The binder covers a largely helical face of ribulose-phosphate 3-epimerase from Candidatus Gottesmanbacteria, where nonpolar patches lie among charged side chains and beside a proline-containing loop. All structures and outcomes here are computed, and only experiments could confirm them.

Target sequence: MTDVTPAIFTDDPEILNQQIAFLAPYVPWIQLDLSDGTMVPTATVMDMEKLKAILSEHKDTSFEAHLMVDNPVKYFKLLADAGFKRIIAQVECSDPRQFLDEAQLDSMEVGLALDGASELDIIEPFLEMVDLVVIMTIEAGSPDAPFLPESLEKMRSLRHHYPDLSIAAEGNIDEVKGKLLGEAGVSRLVVAADTLLRDPAQIASILEALQGK

Starting binder: MEEEREEEREEFKEKIEEFLKKYYGIDEDSDEDDIERKVLFYLLLYEEMDISFEEFLKRMENTGEKLDDFYNR

Backbone model:
Amino acid sequence: MTDVTPAIFTDDPEILNQQIAFLAPYVPWIQLDLSDGTMVPTATVMDMEKLKAILSEHKDTSFEAHLMVDNPVKYFKLLADAGFKRIIAQVECSDPRQFLDEAQLDSMEVGLALDGASELDIIEPFLEMVDLVVIMTIEAGSPDAPFLPESLEKMRSLRHHYPDLSIAAEGNIDEVKGKLLGEAGVSRLVVAADTLLRDPAQIASILEALQGK
Amino acid sequence: MEEEREEEREEFKEKIEEFLKKYYGIDEDSDEDDIERKVLFYLLLYEEMDISFEEFLKRMENTGEKLDDFYNR
């Protein structure tokens, strides 16, 4: 069964808190998409004291950060202190090796994400140093971008060569794509929060459909 | 004509199935309903793109070849 993790991408702390409150009763994990404008042009909520305050209100939910920044090392300790249980950097950042080395000094889970246009060869050297990988099906930071079909080939190939690797897919995922991505060997679907919140009364039904139920 | 589009669509499904057999281990023992779902997924992705089917299939085959080359070095 493929896990579903909603992702929240916003620069508004009130929207962030509201979306977490709607989603937290239904899911064990929520991803926050975080950017400071260095890698992608949009900045999000990056105030660590506000993030900490918001996360502390939802102690039964685990939070992961998807850092779309050039220098993720800058944020690692701050995000750990804010209460994140997992941090995922882009492999396209300035020094992914340094990020992973810093993570080994902490008990937090660590991951790397590969942008939709990037080839597997740049992430391959790090696969044994991470707890999970995220294969983006779109260009990072572009939530309205079309699904890139080449990403499906990357996921199938990763599953073939790494049977036990935790693989997540992120970007433009609906119920039809979600079921088929699970069949391709993806263990987690990262789905835009707006997909689940288009009808808050139907969150549980939408989650079941995404999982192929 | 709707008949021409249906024949073309069936031709695309056959080519997608051949692609899957070449790169992803689908064989005679595979569940026919599972194969059809996978083929229809690729057809759905093609229909969301504004390119010819020949270009779509070329991109998928190029990606499959690049991945094979990378792992067979």

The binder has 73 residues and three helices; every residue numbered above 100 belongs to the target. In the starting model, helices 2 and 3 make most of the contacts, surrounding the target's P149, L152 and E153. Each design edits the running best, initially the starting binder, and is compared with it.

## Design 1: position 41

What does F41->Y do in helix 2?

Result: The design ranks about the same, so the edit is not kept. F41 lies against the target's L152, K177 and L180. Tyrosine preserves the ring and adds a hydroxyl, but its placement is too uncertain for contacts to explain the tie.

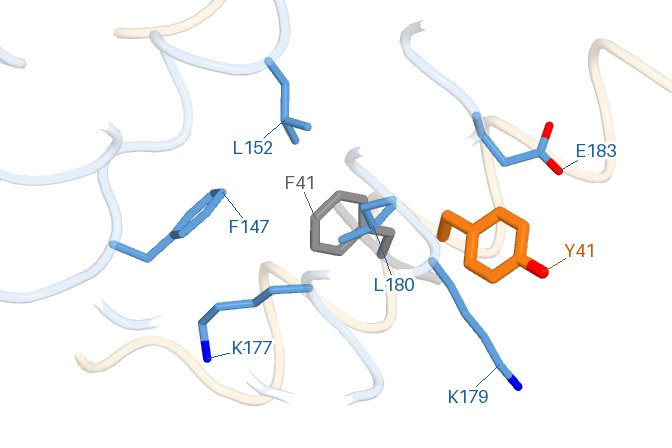
F41->Y near target L152, K177 and L180, with the old side chain gray, the new one orange and target residues blue. The close-ups each come from a single predicted structure, whose polar contacts are dashed; a bond that most other predictions lack is treated as absent in the text.

## Design 2: positions 38, 41 and 42

How do K38->R, F41->Y and Y42->H fare together?

Result: The ranking hardly moves, and the starting binder stays. K38 sat near the target's like-charged R156, whereas R38 grazes L180 and E183. Y41 shifts to V176 and K179 while keeping L180. H42 also meets L180, giving up tyrosine's packing on L152 and E153 and its hydrogen bond to E153. Gains and losses may cancel.

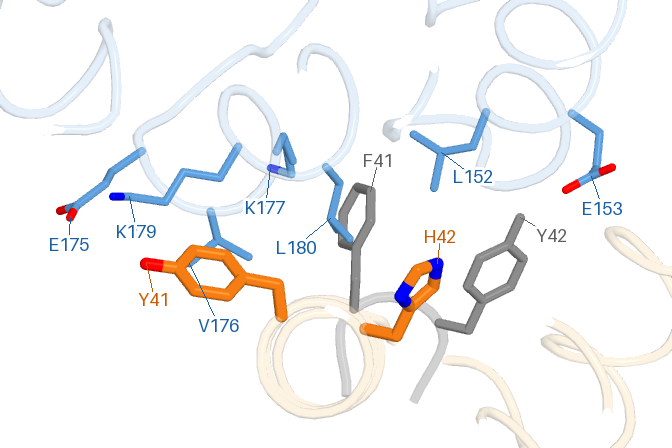
F41->Y and Y42->H with target L152, E153, V176, K179 and L180.

## Design 3: positions 42, 66 and 67

What follows from Y42->L, K66->N and L67->V?

Result: This combination ranks worse. Y42 hydrogen-bonded to the target's E153, K66 formed a salt bridge with E119, and L67 rested on L120, E153 and S157. The edits remove the hydroxyl, the charge and some reach. Any could matter, and the model offers no reliable new arrangement.

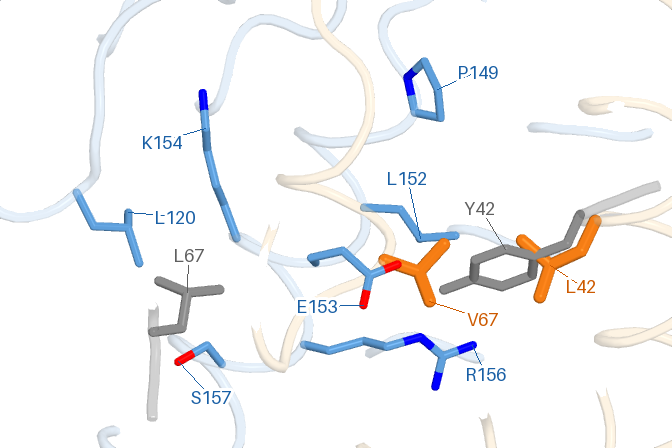
L67->V and Y42->L laid onto the earlier pose, near target L120, L152, E153 and S157.

## Design 4: positions 37, 44 and 45

How does helix 2 take R37->P, L44->V and L45->M?

Result: The design ranks worse, and its contacts are uncertain. R37 paired with the target's E183, L44 brushed V176, and L45 lay against F147 and P149. Proline cannot make that salt bridge and tends to disrupt helices, making it a suspect, though its effect is not isolated.

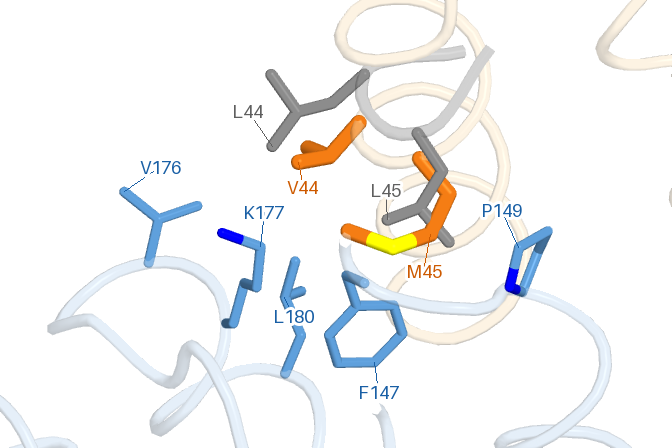
L45->M and L44->V beside target F147, P149 and V176.

## Design 5: position 71

What happens with Y71->F, near the end of helix 3?

Result: It ranks better and becomes the running best. Y71 hydrogen-bonded to the target's E124 and touched both E124 and H161. F71 instead settles against L120, H161 and Y162. These nonpolar and ring-shaped neighbours appear to suit a plain aromatic ring, even at the cost of a hydrogen bond.

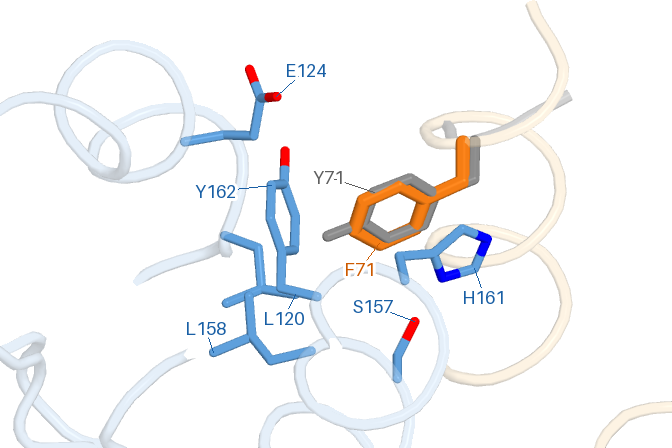
Y71->F among target L120, E124, H161 and Y162.

## Design 6: position 63

Does T63->Q change the ranking?

Result: The design ranks about level, so T63 stays. Both side chains contact the target's E150 and E153, and the longer glutamine also hydrogen-bonds to E119. That bond may only repay the cost of shedding water and holding a flexible side chain still.

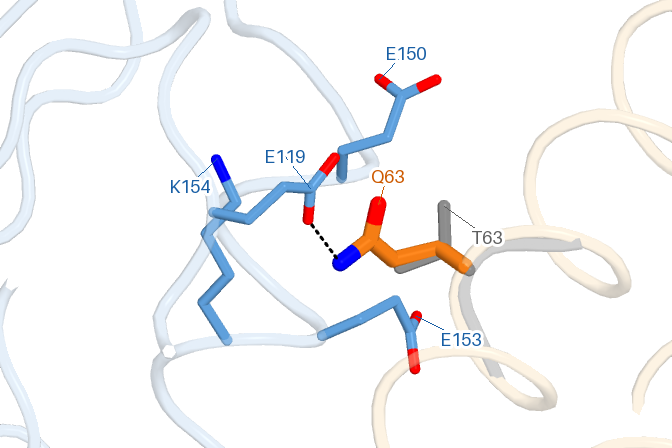
T63->Q with target E119, E150 and E153.

## Design 7: position 44

What is the effect of L44->E?

Result: The design ranks far worse. L44 only skims the target's V176, K177 and L180, and the glutamate variant cannot be placed with confidence. Burying a charge beside V176 and L180 may be costly despite the nearby lysine, but such light contacts do not explain the size of the drop.

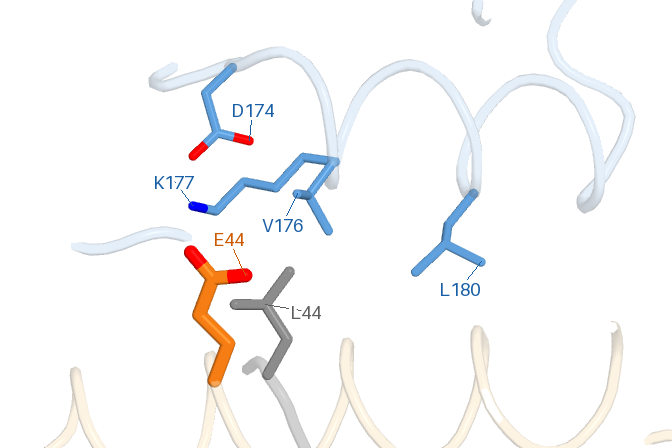
L44->E near target D174, V176, K177 and L180.

## Design 8: position 44

How does L44->V compare with the running best?

Result: It ranks worse. Valine packs against the target's V176, where leucine lightly touched V176, K177 and L180. Closer contact at one spot is thus no guarantee of improvement. Valine's shorter reach or lower preference for helices may be responsible.

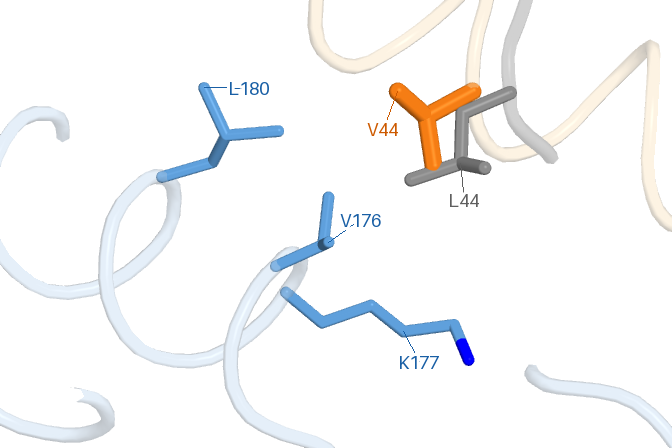
L44->V beside target V176, K177 and L180.

## Design 9: positions 42, 63 and 64

What comes of combining Y42->F, T63->Q and G64->K?

Result: Together they rank far worse, with no dependable pose. F42 lacks the hydroxyl that bonded to the target's E153, while G64 had no lasting target contact to lose. Because T63->Q alone was neutral, suspicion falls on the other edits or on the combination.

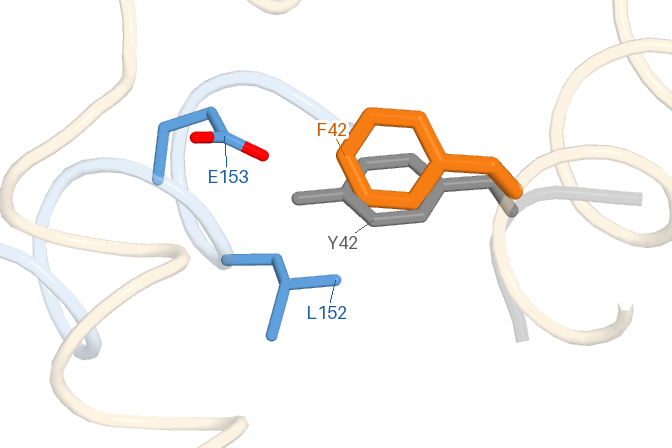
Y42->F overlaid on the earlier pose, with target L152 and E153.

## Design 10: position 71

Where does F71->L land?

Result: It ranks far worse. F71 fitted against the target's L120, H161 and Y162, but the leucine variant's position is unresolved. Since phenylalanine outranks both tyrosine and leucine, this site seems to favor a broad, flat, nonpolar side chain.

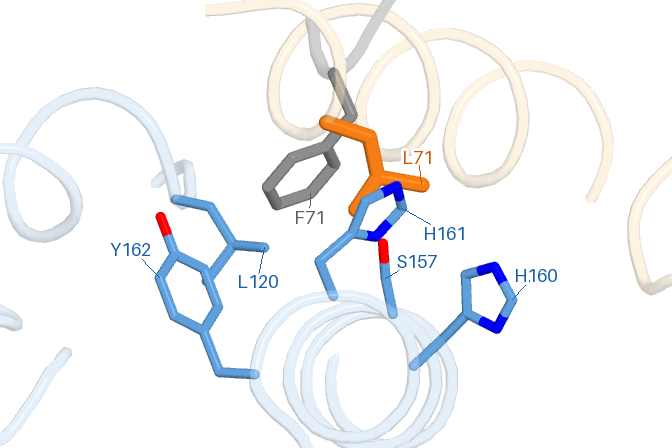
F71->L superimposed on the earlier pose, near target L120, H161 and Y162.

## Design 11: position 49

What does M49->K do?

Result: The variant ranks far worse. M49 rested on P149 in the target's loop, and no trustworthy placement emerges for K49. Lysine is similarly long, so its positive charge may be what fits poorly beside this uncharged stretch.

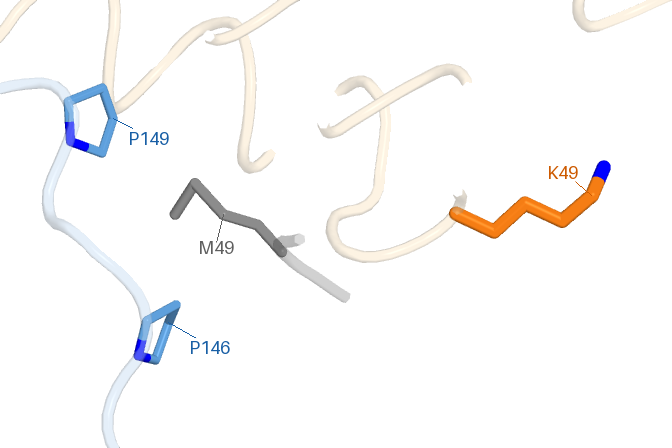
M49->K laid onto the earlier pose, beside target P146 and P149.

## Design 12: positions 37, 48 and 49

How do R37->K, E48->L and M49->S perform as a set?

Result: The set ranks worse. R37's salt bridge to the target's E183 disappears, as K37 finds no steady partner. L48 touches V176, giving up glutamate's salt bridge to K177 along with its closeness to the like-charged D174. S49 still meets P149. The lost charge pairs are a plausible cause, although binder Y24, F41 and Y42 also lose some packing.

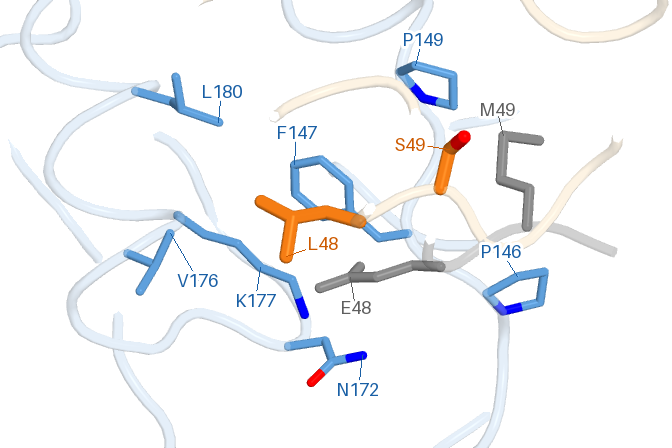
E48->L and M49->S with target P149, V176 and K177.

## Design 13: positions 63, 64 and 70

What happens when helix 3 receives T63->Q, G64->K and F70->Y?

Result: The design ranks far better, and all three edits join F71 in the running best. Q63 adds a hydrogen bond to the target's E119. Y70 keeps the ring's packing on D121 and E124 and adds a hydrogen bond to E124, which binder F71 now touches too. K64, like the glycine before it, has no stable target contact, but it may steady the helix. T63->Q alone changed little, and the credit cannot be assigned to any single edit.

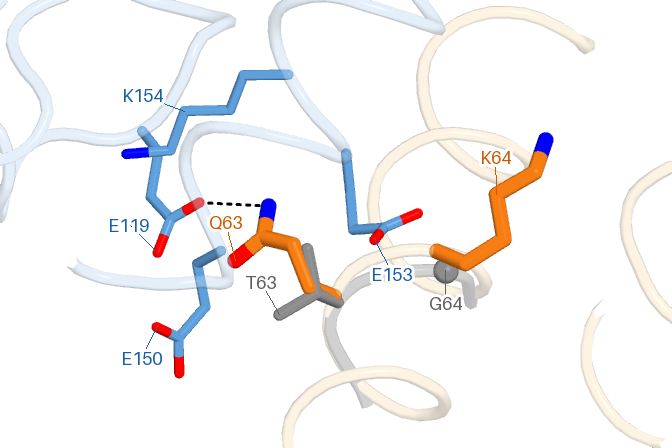
T63->Q and G64->K near target E119, E150 and E153.

## Design 14: position 44

How does L44->E fare in this new background?

Result: It ranks worse. Leucine's glancing contacts with the target's V176, K177 and L180 shrink to a brush with V176, and binder F41 loses L152 and L181 while gaining E183. A charge here may unsettle the neighbouring nonpolar packing.

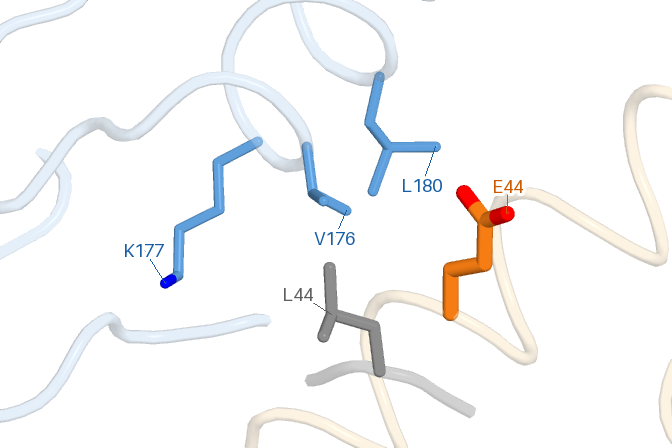
L44->E with target V176, K177 and L180.

## Design 15: positions 45, 56 and 63

What do L45->V, F56->N and Q63->V do together?

Result: They rank far worse, and the model cannot settle on a pose. L45 covered the target's F147 and P149, F56 also lay on P149, and Q63 bonded to E119. Smaller side chains probably leave the loop less well covered, and valine cannot make glutamine's hydrogen bond. Their separate effects are unknown.

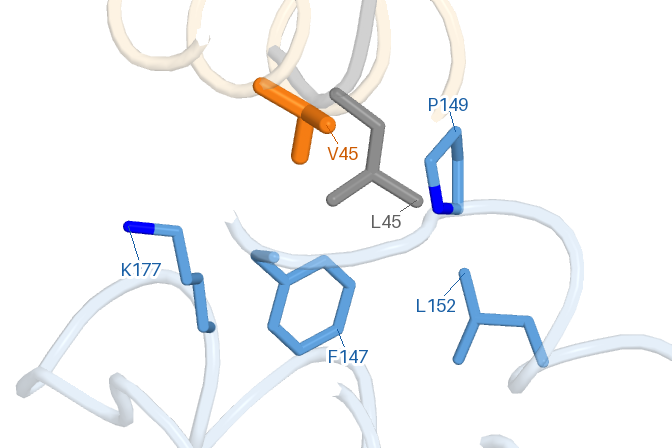
L45->V beside target F147, P149 and L152.

## Design 16: position 42

What does Y42->F do by itself?

Result: This single edit ranks far worse. Y42 packed against the target's L152 and E153 and hydrogen-bonded to E153; the variant's contacts are uncertain. Only the hydroxyl is removed, which suggests that its bond matters and may help explain designs 3 and 9. Design 2 lost that bond without penalty, but amid other edits and rearranged contacts.

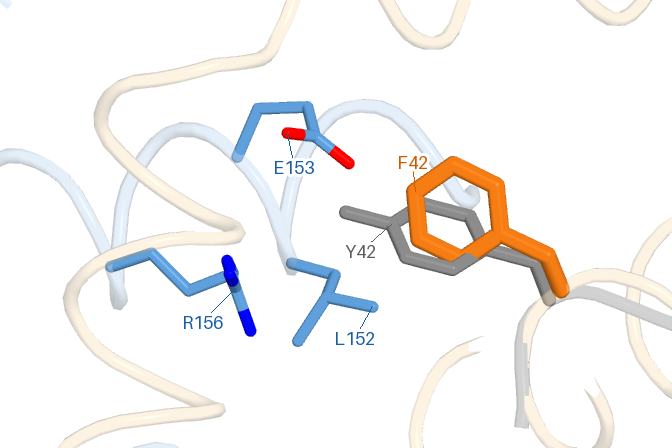
Y42->F placed on the earlier pose, near target L152, E153 and R156.

## Design 17: position 49

Where does M49->N leave the design?

Result: It ranks better and becomes the running best. N49 keeps methionine's contact with the target's P149 and adds a hydrogen bond to the backbone of F147. Nearby, binder L45 gains packing on L152, and E48 on P146. A short, neutral amide seems to match this loop's backbone in a way that methionine, lysine and serine do not, though serine appeared only alongside other edits.

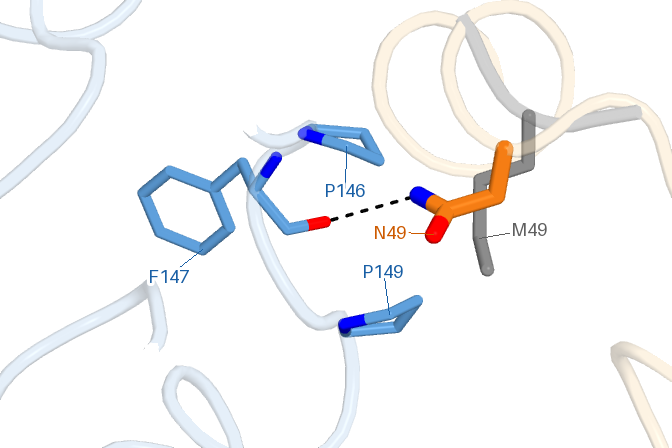
M49->N with target P146, F147 and P149.

## What this target wants

The overall best is design 17, which carries M49->N, T63->Q, G64->K, F70->Y and Y71->F. It ranks far better than the starting binder, and its interface is predicted with confidence.

Final binder: MEEEREEEREEFKEKIEEFLKKYYGIDEDSDEDDIERKVLFYLLLYEENDISFEEFLKRMENQKEKLDDYFNR

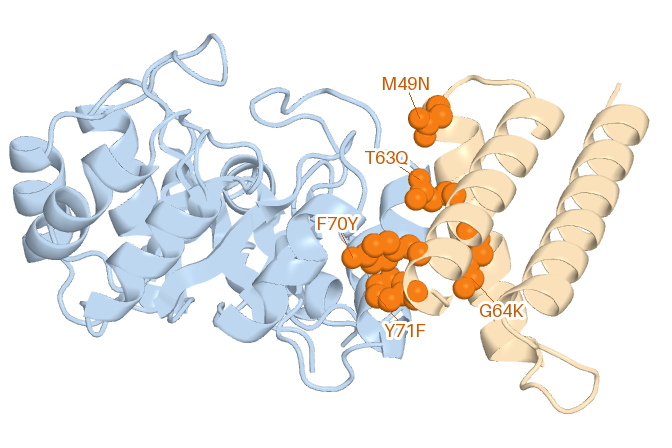
The final complex, with the target pale blue, the binder pale orange and side chains that differ from the start as orange spheres.

At the centre, the predictions favor tyrosine at binder position 42, hydrogen-bonded to the target's E153 and R156. Around it, nonpolar F41, L45, F56 and M60 cover the target's F147, P149, L152 and L180, while a small amide at 49 reaches the loop backbone.

Along helix 3, they favor phenylalanine at 71 and the combination of Q63, K64 and Y70, which offers hydrogen bonds to the target's acidic E119 and E124. The best model also retains salt bridges from binder R37, E48, R59 and K66 to target E183, K177, E150 and E119, respectively.

The predictions disfavor phenylalanine at 42, lysine at 49 and leucine at 71. They also prefer leucine at 44 to glutamate or valine, however lightly it touches the target.